The target is the bacterial protein Integrase regulator R.

Target sequence: MPAFLPLAQPDFQRLEHAAYLKGLLKPFKGKGPLEDWASQCLALRAGLIALAQRQVLPQARAYPFNRLPVQLAQQTTGAGTTFLRWRNLDRSQMGVSLWNELVGHAATPITLIDDLYAIELQRIALNMQISLTHSIALQAQACAGKVAHAEAMYQRRTGRPAPVTAPTTPRKEFP

Starting minibinder sequence: HMTPEQRERRRRIEYYRRQLERLQFERNRLLDQVRDGEPGAEAKRRRLAELYLLILYYLALELQDVAEERRAAQ

This is the structural model for those sequences.
């Protein structure tokens, strides 16, 4: 019997709310699973960006919103960060203050306010989701690097590849 | 067969759309002129502020009549 038993999948699944972060709450037994999870998070990020490009931006820029003096736009920074933002038509100003001014303006048609609110809620949520999936992927990649270092030290000491330790769980009932 | 009210509403929608297209064209021209550094930028920015209001005004009228037209067609 090993002196140390790693956490197993059932140990994570006993945690309250574990289902909310399914991809995170698992045993990462080597750099491969961390790299796979990072790739899955980057694929999800790309899917969220595509969803914004295919469904959110076309609707938010179509009639009747295409007549408005502000528009929703996508920006990608030089560092590769992607997000949705409000901008004026000559691109000299950007930010939520443009949306605040538009929605607060007495001349803005009242029949558009529900839609403008829905667009803003979508912008906020998508920006969070795109940012979080990117951050998770970067952290997983950094952790994979740490695991690769540990694997290299293990192989140097033992002359063997790092083992994959099978998960073991205490015999506990799920709640 | 359209009623006289339906024909008048359609005429108003077309009028509002023509005004919006004219105002948006003027807006776009002024934005380009200010970006390009043409003279009179302050007066152009004042006109752009007026166009903000005018476009919203006609848009409200258009959307009201478009919504009523859709209701009458259902």
């Amino acid at each position: 019997m090993p002196a140390f038993l790693p956490l197993a999948q059932p140990d994570f699944q006993r945690l309250e709310h574990a289902a909310y972060l399914k991809g995170l709450l698992k045993p990462f037994k080597g750099k491969g699973p961390l790299e796979d999870w990072a790739s899955q998070c980057l694929a999800l990020r790309a899917g969220l960006i595509a969803l914004a490009q295919r469904q959110v931006l076309p609707q938010a820029r179509a009639y009747p919103f295409n007549r408005l003096p502000v528009q929703l736009a996508q920006q990608t920074t030089g560092a590769g960060t992607t997000f949705l933002r409000w901008r004026n038509l000559d691109r000299s100003q950007m930010g939520v203050s443009l949306w605040n001014e538009l929605v607060g303006h007495a001349a803005t048609p009242i029949t558009l306010i529900d839609d403008l609110y829905a667009i803003e809620l979508q912008r906020i949520a998508l920006n969070m989701q795109i940012s979080l999936t990117h951050s998770i992927a970067l952290q997983a990649q950094a952790c994979a690097g740490k695991v690769a270092h540990a694997e290299a030290m293990y192989q140097r000491r033992t002359g063997r590849p790092a083992p994959v330790t099978a998960p073991t769980t205490p015999r506990k009932e799920f709640p | 067969h359209m009623t006289p009210e339906q024909r008048e509403r359609r005429r108003r929608i077309e009028y509002y759309r023509r005004q919006l297209e004219r105002l948006q064209f003027e807006r776009n021209r002024l934005l380009d002129q200010v970006r390009d550094g043409e003279p009179g930028a302050e007066a152009k920015r004042r006109r752009l502020a007026e166009l903000y209001l005018l476009i919203l005004y006609y848009l409200a009228l258009e959307l009201q009549d478009v919504a009523e037209e859709r209701r009458a067609a259902q």

All structures and binding outcomes described here are computed predictions, not measurements.

Q: In the starting design, E21 on the binder's first helix makes no lasting contact with the target. What does E21D do?

A: The predicted effect is positive, and this mutant becomes the parent sequence. D21 forms a salt bridge with target R67, while binder E62 loses its own bridge to that arginine and binder R17 no longer sits close to it. Pairing R67 with the shorter acid, with less repulsion from R17, may explain the gain.

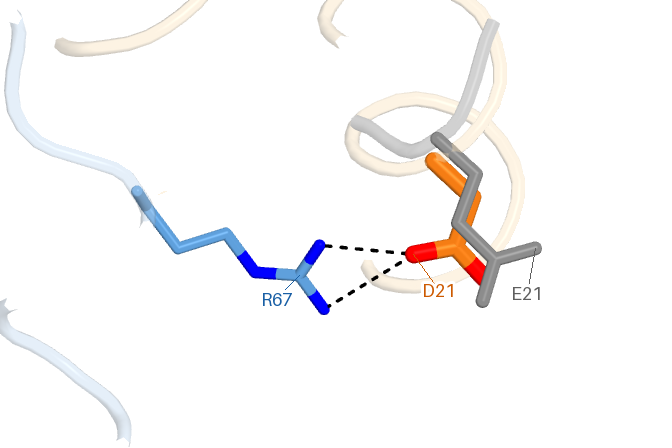
E21D is shown with the old side chain in gray, the new one in orange and target R67 in blue. Throughout, dashed lines are the polar contacts of just the one model drawn; the text counts only contacts that most of the models share.

Q: L59, on the binder's second helix, rests against target R67 and P109. How does L59I compare with the parent sequence?

A: It is predicted to bind far worse, so leucine stays. I59 touches the same residues, which leaves the loss unexplained by contacts. Isoleucine branches nearer the backbone and may fit this helical site less comfortably.

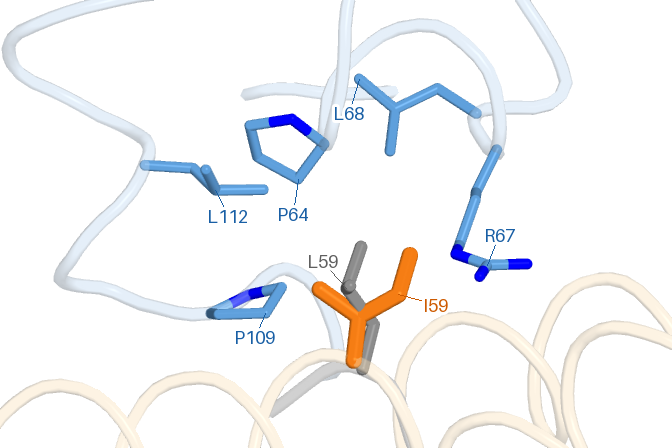
L59I is shown among target P64, R67, L68, P109 and L112.

Q: Binder L63, also on the second helix, nestles against target P64, P109 and L112. What happens with L63K?

A: The predicted effect is strongly negative, and the edit is dropped. The mutant cannot be placed reliably on the target, so its contacts are unknown. A charged lysine is probably a poor match for this nonpolar patch.

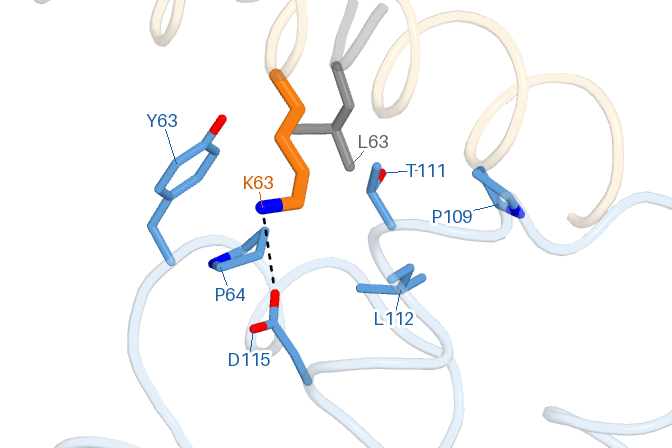
L63K appears with target Y63, P64, P109, T111, L112 and D115.

Q: Q24, on the binder's first helix, lies against target R67 and hydrogen-bonds to it. What follows from Q24Y?

A: Predicted binding is far worse, and Q24 is retained. No dependable bound arrangement emerges. The bulky, rigid ring may be unable to reproduce glutamine's close polar fit beside R67.

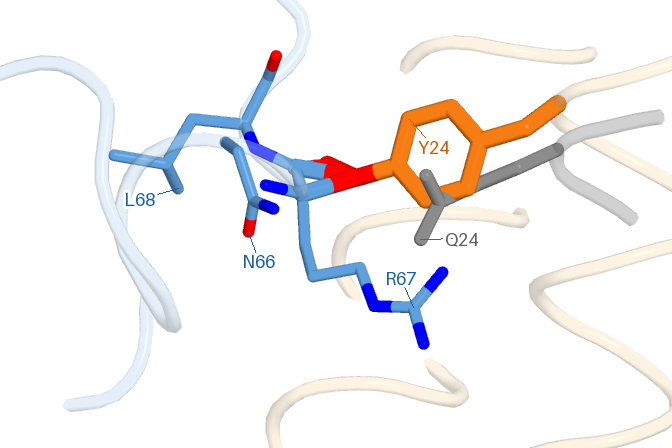
Q24Y is drawn beside target N66, R67 and L68.

Q: F25, next along the binder's first helix, has no stable target contact. How does F25A fare?

A: Predicted binding is about the same, and the parent sequence is unchanged. A25 also lacks a steady partner, suggesting that this position contributes little to the interface.

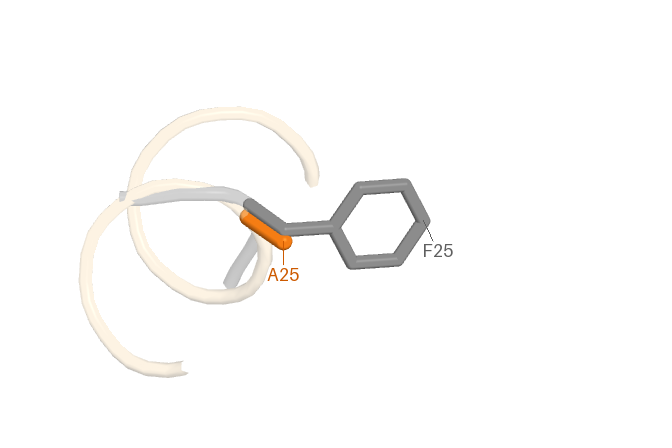
F25A is shown with no target residue near enough to draw.

Q: On the binder's second helix, E62 leans on target Y63 and hydrogen-bonds to it. What is the effect of E62A?

A: The mutant is predicted to bind worse and is set aside. A62 makes no lasting target contact, although binder I55 now touches target R67. That addition apparently cannot replace the lost bond and packing with Y63.

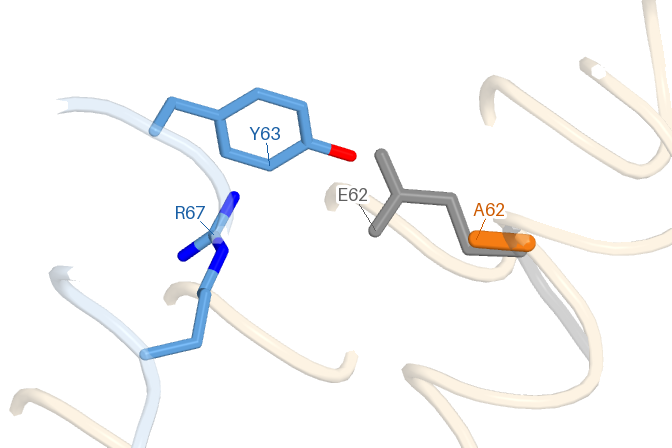
E62A appears alongside target Y63 and R67.

Q: In the parent sequence, R17 on the first helix hydrogen-bonds to target Y63. What does R17D do?

A: The predicted effect is strongly negative, so R17 remains. D17 forms a salt bridge with target R67 in place of the bond to Y63. Losing that bond, or competing with binder D21 for R67, may cost more than the new bridge provides.

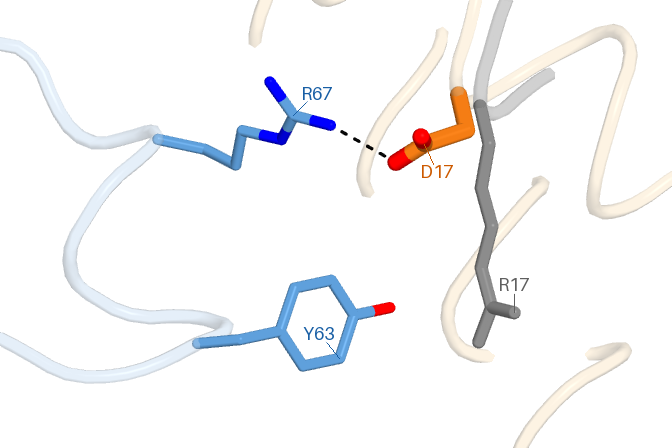
R17D is shown near target Y63 and R67.

Q: L20, on the binder's first helix, sits against target R67. How does L20Y compare?

A: It is predicted to bind worse and is not kept. Y20 still touches R67 and adds a hydrogen bond to its backbone. Binder Y52 gains contact with target E101, and binder L56 with target P69 and H105. However, binder Q24 loses its hold on R67, and binder R27 loses its bond to that residue's backbone. The ring seems to displace interactions worth more than those it adds.

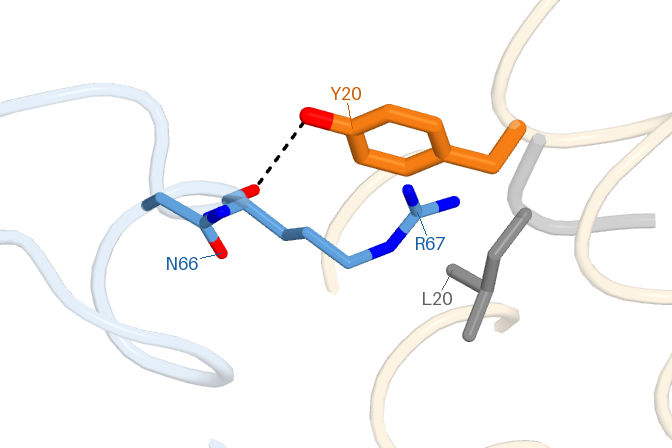
L20Y is drawn with target N66 and R67.

Q: V66, on the binder's second helix, only grazes target Y63. What comes of V66F?

A: The predicted effect is roughly neutral, and valine stays. F66 settles against Y63, but extra contact at what may be the edge of the interface brings no clear benefit.

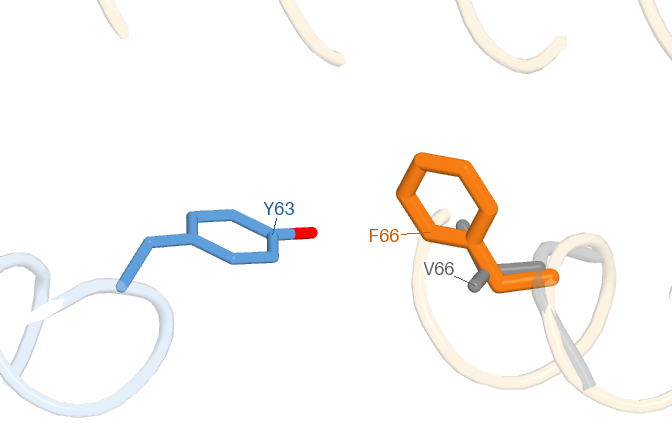
V66F is shown next to target Y63.

Q: Binder L63 contacts target P64, P109 and L112 from the second helix. How does L63V fare?

A: This mutant is predicted to bind far worse and is discarded. V63 merely brushes those residues, along with target Y63 and T111. Taken with L63K, this suggests that the patch needs both nonpolar character and leucine's reach.

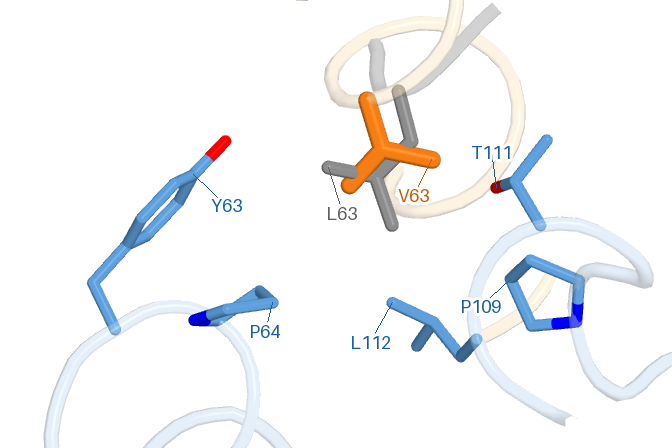
L63V appears among target Y63, P64, P109, T111 and L112.

Q: Y52, on the binder's second helix, lies against target P69 and H105. What happens with Y52H?

A: The mutant is predicted to bind better and becomes the parent sequence, keeping E21D. H52 touches P69 but not H105. Binder Q24 and R27 gain hydrogen bonds to the backbone of target N66, binder I55 meets target R67, and binder L56 leaves target T108. The smaller ring may let the binder settle into a position that allows these bonds.

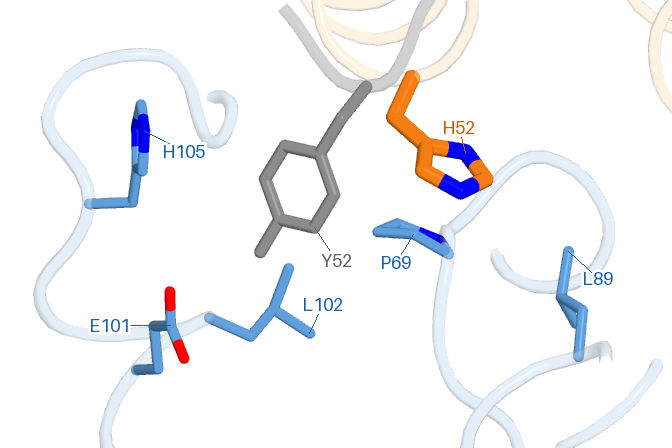
Y52H is shown with target P69, L89, E101, L102 and H105.

Q: Binder H52 now rests on target P69. What is the effect of H52I?

A: The predicted effect is negative, so histidine is retained. I52 still touches P69, but binder R27 loses its bond to the backbone of target N66. A compact, flat ring may position the binder better than either branched isoleucine or larger tyrosine.

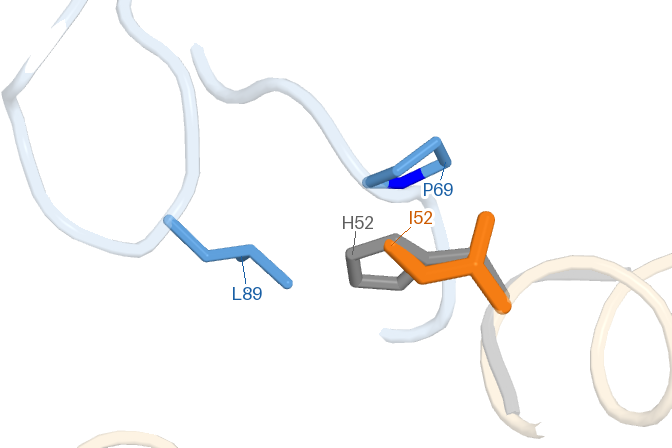
H52I is drawn beside target P69 and L89.

Q: E8, early in the binder's first helix, has no persistent target contact. What does E8A do?

A: Predicted binding is essentially unchanged, and the edit is not carried forward. A8 finds no steady partner either, probably because it lies outside the interface.

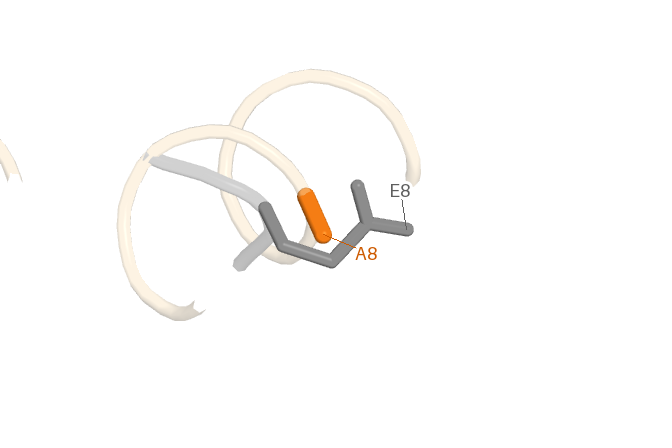
E8A appears with no target residue within drawing range.

Q: L56, on the binder's second helix, touches target A107. How does L56Q compare with the parent sequence?

A: It is predicted to bind worse, and leucine remains. Q56 keeps the contact with A107 and adds a hydrogen bond to target T108. That bond may not repay the cost of moving a polar amide out of water.

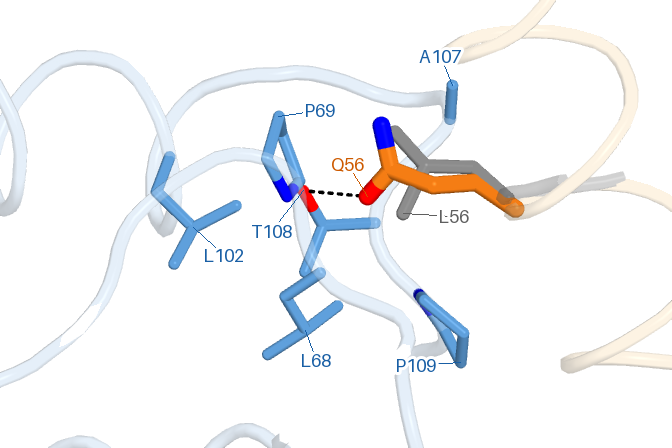
L56Q is shown among target L68, P69, L102, A107, T108 and P109.

Q: From the binder's first helix, R27 hydrogen-bonds to the backbone of target N66 and R67 and leans on target L89. What follows from R27M?

A: The predicted effect is strongly negative, and the parent sequence stands. M27 preserves the contact with L89, but its side chain cannot donate hydrogen bonds. The missing backbone bonds are the likely cause.

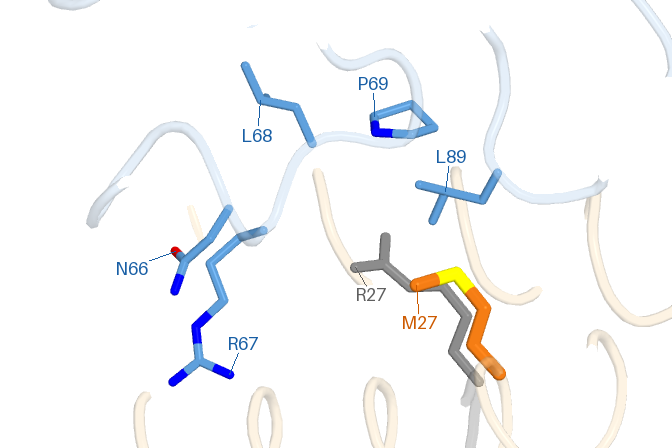
R27M appears with target N66, R67, L68, P69 and L89.

The best design overall carries E21D and Y52H. It is predicted to bind far better than the starting design, with a confidently modelled interface.

Final sequence: HMTPEQRERRRRIEYYRRQLDRLQFERNRLLDQVRDGEPGAEAKRRRLAELHLLILYYLALELQDVAEERRAAQ

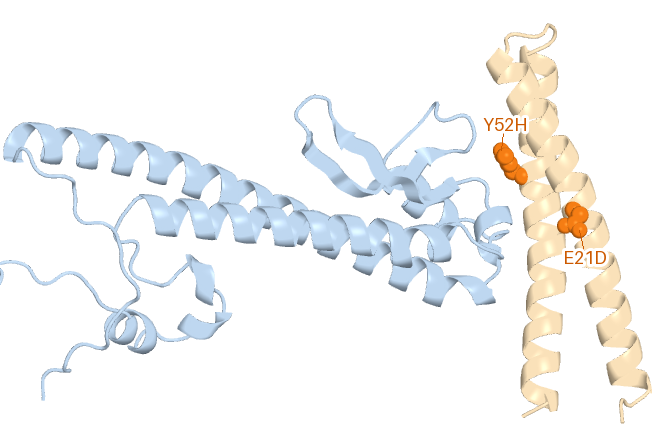
The final complex shows the target in pale blue, the binder in pale orange and the side chains changed by E21D and Y52H as orange spheres.

The predictions favor a binder that surrounds target R67 and covers the nearby nonpolar surface. On the binder's first helix, this means aspartate at 21 for the salt bridge, glutamine at 24 and arginine at 27 for hydrogen bonds to target N66 and R67, and leucine at 20 for packing. On the second helix, they favor histidine at 52 against target P69, glutamate at 62 against target Y63, and leucines at 56, 59 and 63 along target A107, P109, P64 and L112. Binder L31, I55 and A60 also make contact, but no alternatives are tested there.

The predictions disfavor tyrosine at binder positions 20 and 24, aspartate at 17, and loss of the hydrogen-bonding groups at 27 and 62. They also argue against isoleucine at 52 or 59, glutamine at 56, and lysine or valine at 63. The edits at 8, 25 and 66 matter little. An added contact alone does not ensure better predicted binding, especially when it disturbs the bonds already made around target R67.